The binder covers a surface of bis(5'-adenosyl)-triphosphatase from Agaricomycetes that is built mostly from helices and loops, and that mixes aromatic and aliphatic side chains with charges of both signs. The structures described here are predictions, and every effect on binding is computed from them rather than measured.

Target sequence: MGSLFFSTIDVSRQAFYRSTLSYAIVNLKPIVPGHVLVLPTRHVARLADLSEPELSSLMRAVQQVGSVIERVYEADGLTVACQDGRAAGQSVPHVHFHLLPRKAVGDRFAGKNNDKIYPALEKAEAEVAQPFKVDADEDRVARSMEDMEKEATWLKGFFE

Starting design, a minibinder of 63 residues: SKFAGLDPPELLSIFRRILEKNDPELFEEVKKYVQENPDEFFSTQRRSFEDYIEAFEEQQAAQ

The binder meets the target through its first helix, its third helix and the loop leading into the third. Each variant changes the binder and is compared with the baseline, the best design so far, which is initially the starting design.

## L12V and R16D

In the binder's first helix, L12 rests against the target's Y73 and E74, while R16 hydrogen-bonds to the backbone of E74 and forms a salt bridge with the target's D76. With L12V and R16D together, the variant ranks far worse, and no reliable placement is found. Valine has less reach than leucine, and aspartate would put a negative charge beside acidic target residues. Either change could be responsible.

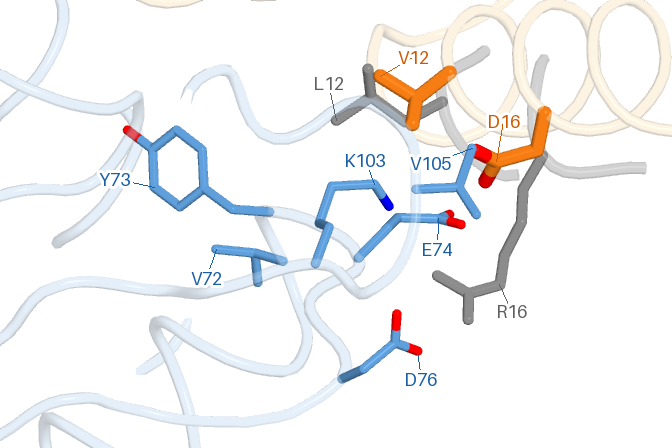
L12V and R16D near the target's Y73, E74 and D76, with old side chains in gray, new ones in orange and target residues in blue. Only one of the repeated predictions is pictured each time, with dashes for its possible hydrogen bonds; a bond that most other predictions lack is treated as absent in the text.

## L12K

L12K alone replaces the leucine lying against the target's Y73 and E74 with a charged side chain. The calculation strongly disfavors it and cannot settle on a binding mode. Although lysine might pair with E74, the likely cost of burying its charge suggests that this site suits a nonpolar residue.

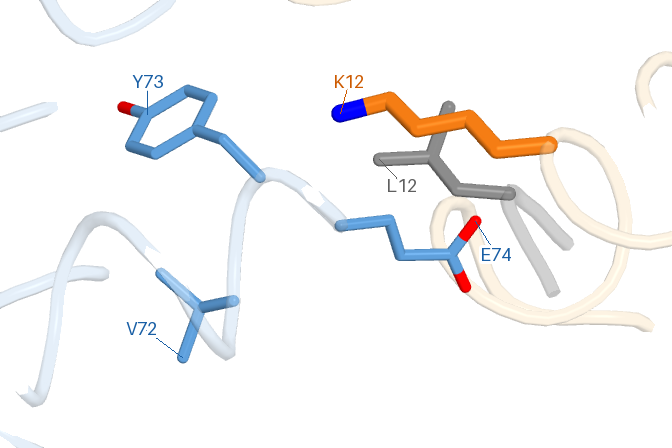
L12K beside the target's V72, Y73 and E74.

## D51I

D51, in the binder's third helix, only grazes the target's P33, G106 and R108. Changing it to isoleucine, D51I, gives a variant that comes out behind in the prediction. I51 makes fuller contact with P33 and G106, but this apparently does not repay the loss of a negative charge near R108.

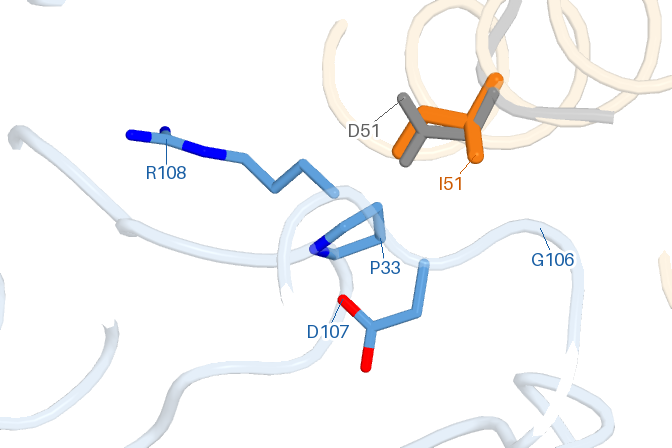
D51I with the target's P33, G106 and R108.

## Q45F

Q45F puts an aromatic ring on the third helix, where glutamine lightly brushes the target's W154. This variant is expected to be a weaker binder. It adopts a different pose, with F45 against the target's L21 and P53. An exposed hydrophobic ring may encourage a competing arrangement instead of reinforcing the original one.

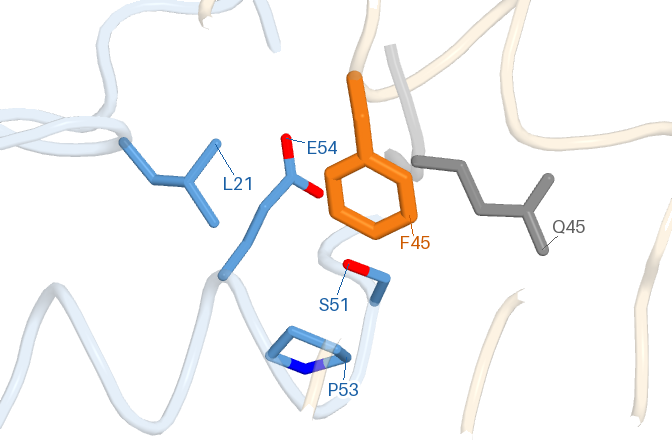
Q45F near the target's L21 and P53, with the old binder laid onto the new pose.

## T44H and D51N

The binder's T44 sits against the target's P30, P33 and E151 and hydrogen-bonds to Y73 and E151, while D51 lies at the fringe of the target's R108. Combining T44H with D51N leaves the variant far behind in the prediction, without a dependable pose. A rigid histidine ring may fit poorly in the threonine's place, and asparagine removes the charge near R108, but the two effects cannot be separated.

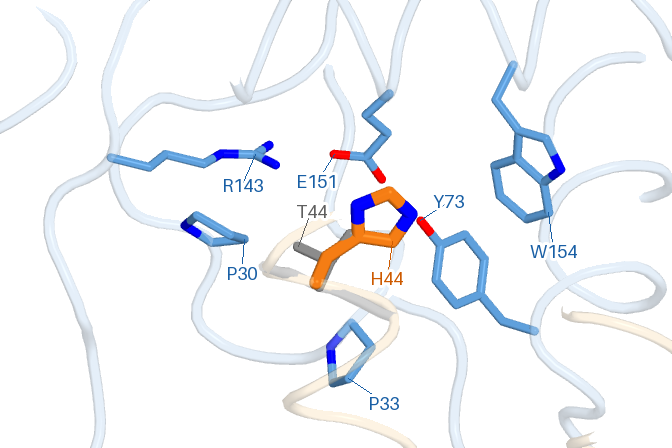
T44H near the target's P30, P33, Y73 and E151, with the variant laid onto the earlier design's pose.

## R47E

R47E reverses a charge on the third helix. The original arginine contacts the target's P33 and R108, bringing two positive charges close together. The change is favored by the calculation and becomes the baseline. E47 forms a salt bridge with R108, so the gain probably comes from turning repulsion into attraction.

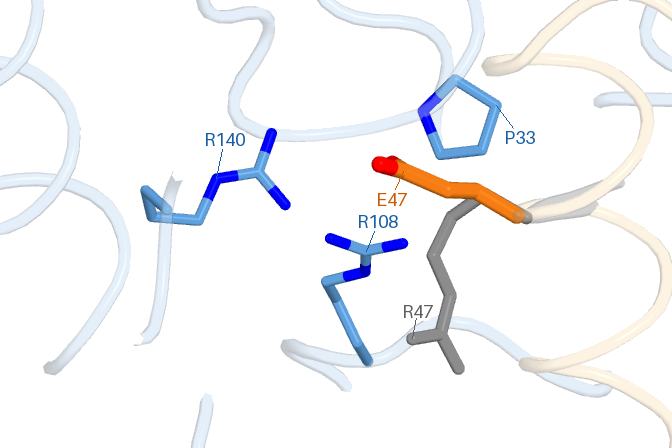
R47E with the target's P33, R108 and R140.

## F42S and D51L

F42, in the loop before the binder's third helix, lies against the target's K150, E151 and W154. In the new baseline, D51 forms a salt bridge with the target's R108. The variant carrying F42S and D51L is expected to be a much weaker binder, and its position on the target is uncertain. It gives up both an aromatic contact and a charge pair, so this comparison cannot assign the loss to either.

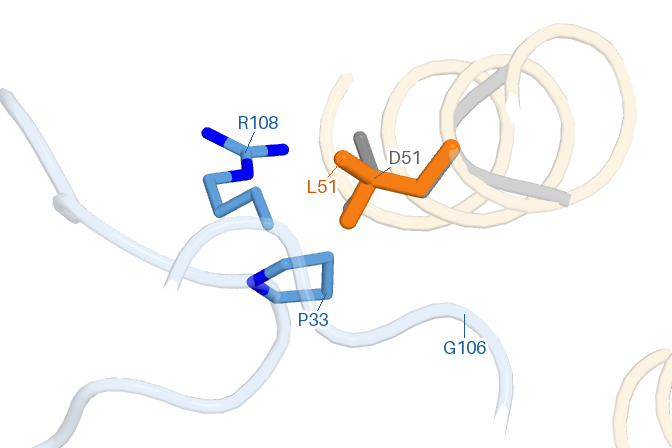
D51L near the target's P33, G106 and R108, with the variant laid onto the earlier design's pose.

## S43G

Near the start of the third helix, S43 hydrogen-bonds to the target's D147 through both its backbone and its hydroxyl. Removing the side chain with S43G ranks worse. The backbone bond survives, but the hydroxyl bond is gone. Elsewhere, the binder's T44 loses its packing with the target's Y73, and D51 moves against the target's R108. The missing hydrogen bond is a plausible cause, perhaps compounded by glycine's flexibility.

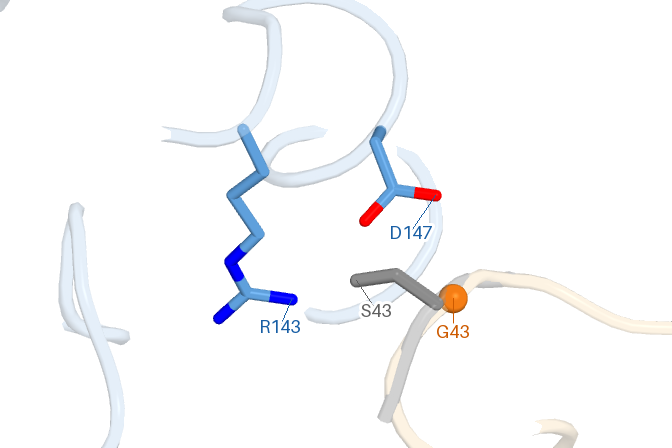
S43G beside the target's R143 and D147.

## F42S

F42S is now made alone, removing the ring that lies against the target's K150, E151 and W154. It is heavily disfavored by the calculation, which yields no trustworthy pose. This change is therefore sufficient for a loss like that of the earlier pair, leaving the effect of D51L unknown. Small, polar serine presumably cannot cover the tryptophan and the aliphatic stems of its charged neighbors.

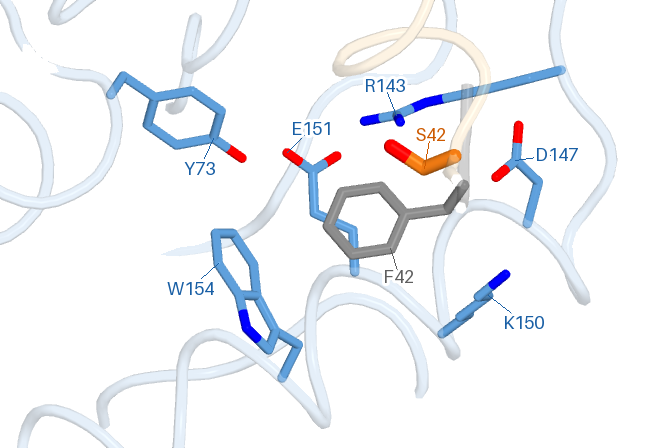
F42S with the target's K150, E151 and W154.

## L19V

L19V shortens a side chain of the first helix that touches the target's V105. The variant comes out ahead in the prediction, and L19V joins R47E in the baseline. V19 keeps the contact with V105. The binder's Y52 now reaches V105 too, D51 rests against the target's R108, and R16 trades its backbone hydrogen bond to the target's E74 for packing against that residue. The smaller side chain may let the neighboring surfaces settle together more closely.

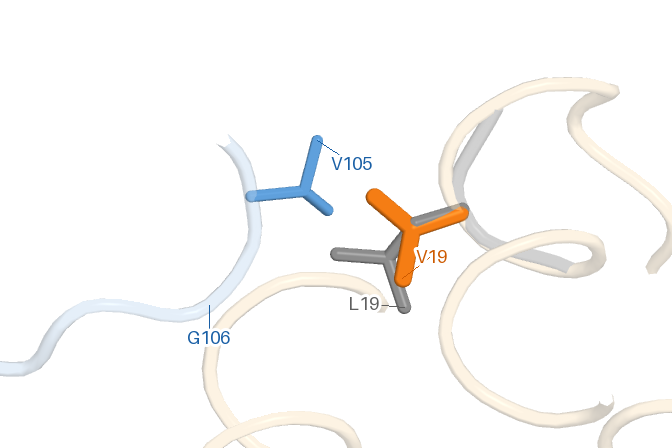
L19V beside the target's V105 and G106.

## L12K and E58M

L12K returns, this time with E58M in the third helix. L12 contacts the target's Y73 and E74, whereas E58 only skims the target's K112. The pair ranks much worse, with no convincing placement. Since L12K alone had the same effect on an earlier baseline, it could account for the result, and little can be learned about E58M.

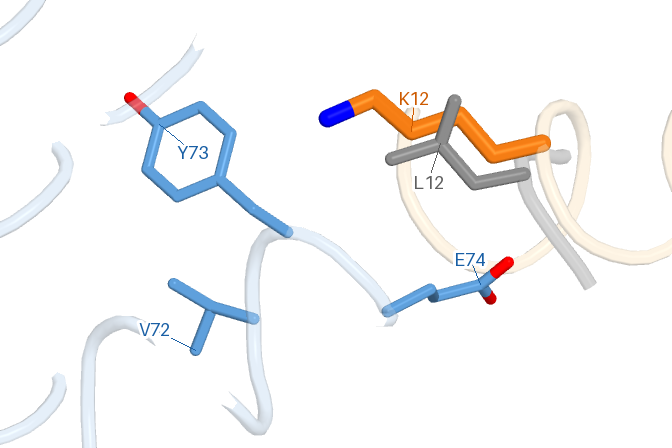
L12K next to the target's V72, Y73 and E74.

## D51P

The binder's D51 now both leans against the target's R108 and forms a salt bridge with it. D51P falls far behind in the prediction, and the binding mode becomes uncertain. Proline removes the charge and lacks the backbone hydrogen needed within a helix, so it may also distort the segment carrying E47 and Y52.

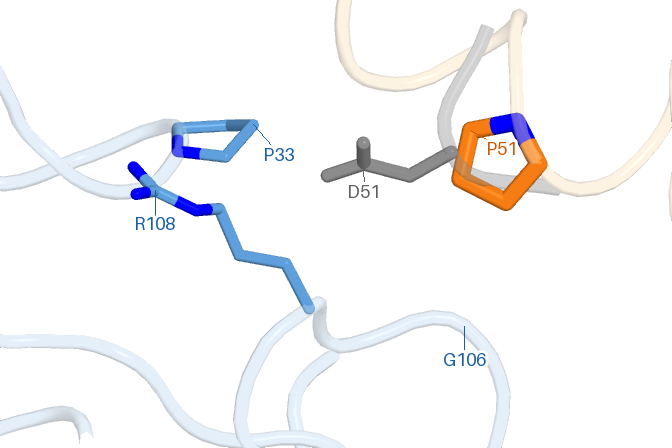
D51P near the target's P33, G106 and R108.

## P8A and S48A

P8A changes a first-helix residue in glancing contact with the target's W154, and S48A changes a third-helix residue resting on the target's P33. Together they are expected to give a stronger binder, and both enter the baseline. Each alanine keeps its predecessor's contact, while the binder's T44 draws away from P33. Alanine suits helices, and a methyl group may suit the proline ring better than a hydroxyl does. The contacts offer no clear explanation, however, and neither change can be credited alone.

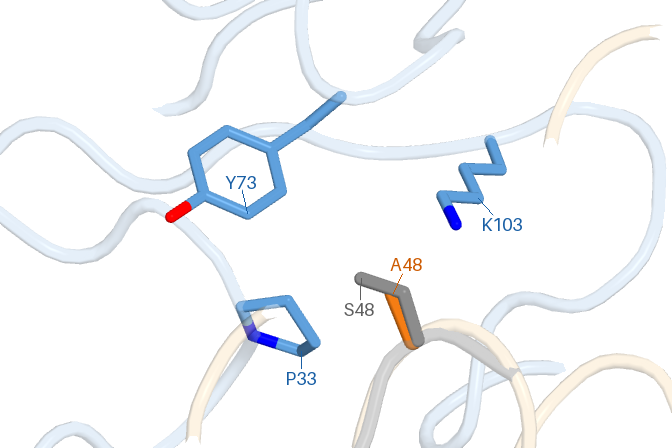
S48A with the target's P33, Y73 and K103.

## P9G

In the first helix, P9 nestles against the target's V72 and W154. The calculation disfavors its replacement in P9G. Glycine makes only faint contact with the target's V72, E74 and W154. New hydrogen bonds join the binder's D7 to W154 and R16 to the backbone of E74, while D51 loses its packing with the target's R108. The added bonds apparently cannot replace proline's nonpolar surface and rigidity.

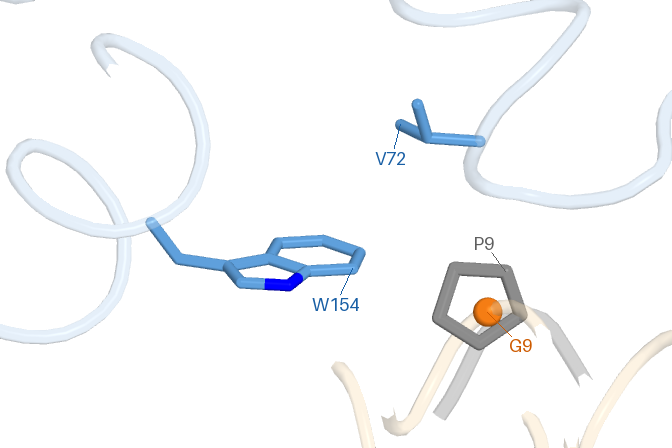
P9G beside the target's V72 and W154.

## E40D

E40D shortens an acidic side chain in a binder loop that has no persistent contact with the target at this position. The variant ranks about the same, and the baseline is kept. D40 also stays clear of the target, as fits a conservative change outside the interface.

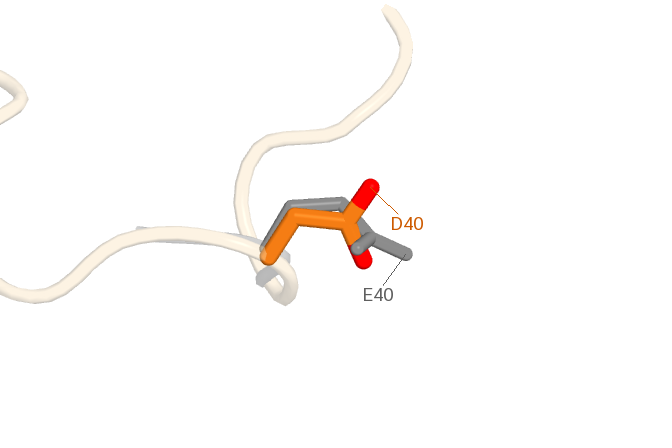
E40D, with no target residue close enough to be drawn.

## T44E

The binder's T44 currently contacts the target's P30, Y73 and E151 and hydrogen-bonds to the latter two. T44E comes out roughly level in the prediction and is not carried forward. E44 stays against P30 and E151 but loses the Y73 contact and the hydrogen bonds. Those bonds thus seem dispensable, although the contacts do not explain why an acid is tolerated beside E151.

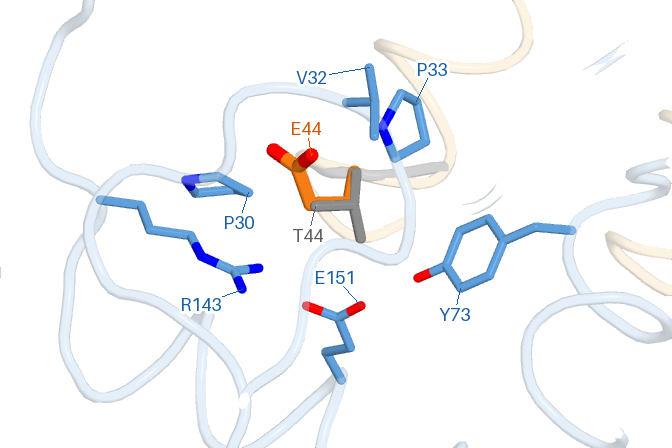
T44E among the target's P30, Y73, R143 and E151.

## A48L

A48L enlarges the small third-helix side chain that sits on the target's P33. The result is expected to be a far weaker binder. L48 reaches the target's Y73 and K103 as well as P33, and the binder's T44 regains P33. However, T44 loses its hydrogen bond to Y73, and the binder's P9 and R16 no longer lie against the target's V72 and E74, respectively. Leucine probably acts as a wedge, adding local contact while disturbing the wider fit.

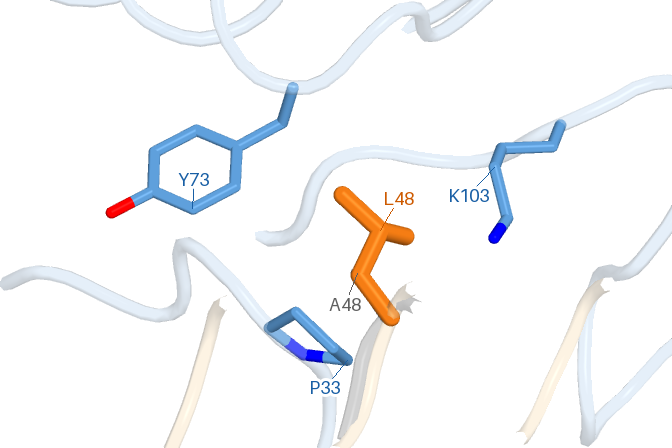
A48L with the target's P33, Y73 and K103.

## F42Y

F42Y adds a hydroxyl to the binder ring that lies against the target's K150, E151 and W154. This variant ranks far worse. Y42 retains K150 and W154 but loses E151, and the binder's Q45 comes against W154. The hydroxyl may be hard to accommodate, shifting the ring. Together with F42S, this suggests a close fit that needs a large, nonpolar side chain.

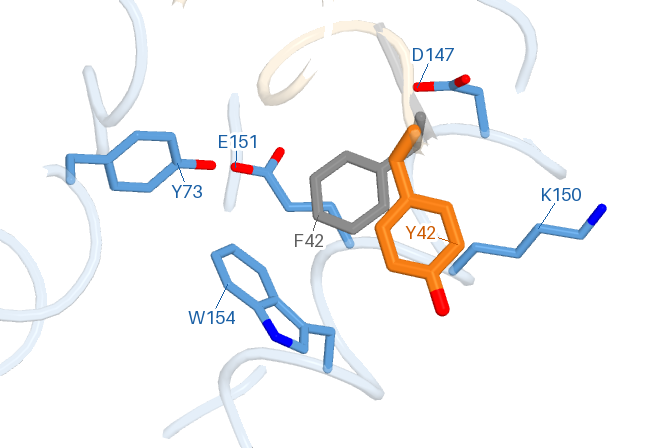
F42Y beside the target's K150, E151 and W154.

## K2R

K2, in the loop at the binder's N-terminus, has no lasting contact with the target. K2R makes essentially no difference to the calculation, so the baseline stands. Arginine preserves the charge and likewise finds no steady partner.

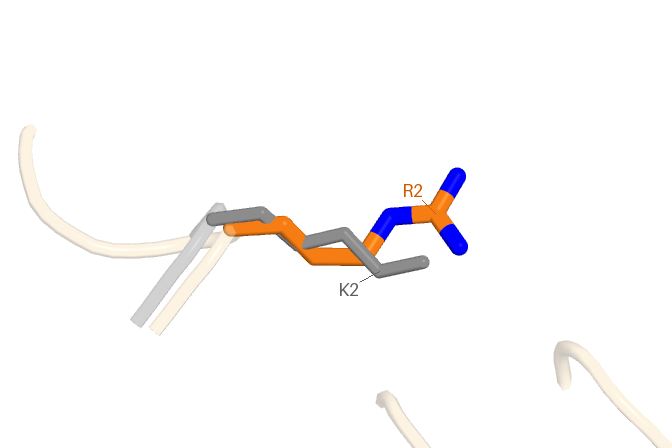
K2R, with no target residue near enough to appear.

## The resulting design

The best design overall carries P8A, L19V, R47E and S48A. It ranks far better than the starting design, and its interface is predicted with confidence.

Final sequence: SKFAGLDAPELLSIFRRIVEKNDPELFEEVKKYVQENPDEFFSTQREAFEDYIEAFEEQQAAQ

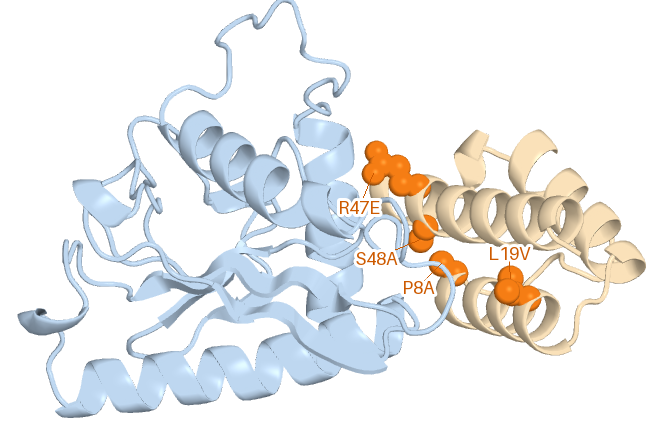
The whole final complex, with the target in pale blue, the binder in pale orange and side chains that differ from the start as orange spheres.

## What the predictions favor

The predictions favor nonpolar side chains that match the available space. The binder's F42 belongs against the target's K150, E151 and W154, P9 against V72 and W154, and L12 against Y73. Valine is preferred to leucine at binder position 19, facing the target's V105, which the binder's Y52 also covers. Position 48 appears to need a small residue over the target's P33.

Among polar contacts, the calculation favors acids at binder positions 47 and 51, both paired with the target's R108, and serine at 43 to hydrogen-bond with the target's D147. The binder's R16 forms salt bridges with the target's E74 and D76 in the final model, though its contribution is never isolated. Position 44 accepts threonine or glutamate, and conservative changes at 2 and 40 matter little.

On these predictions, a binder should avoid positive charge at 12 or 47, serine or tyrosine at 42, glycine at 9 or 43, phenylalanine at 45, bulk at 48, and isoleucine or proline in place of the acid at 51.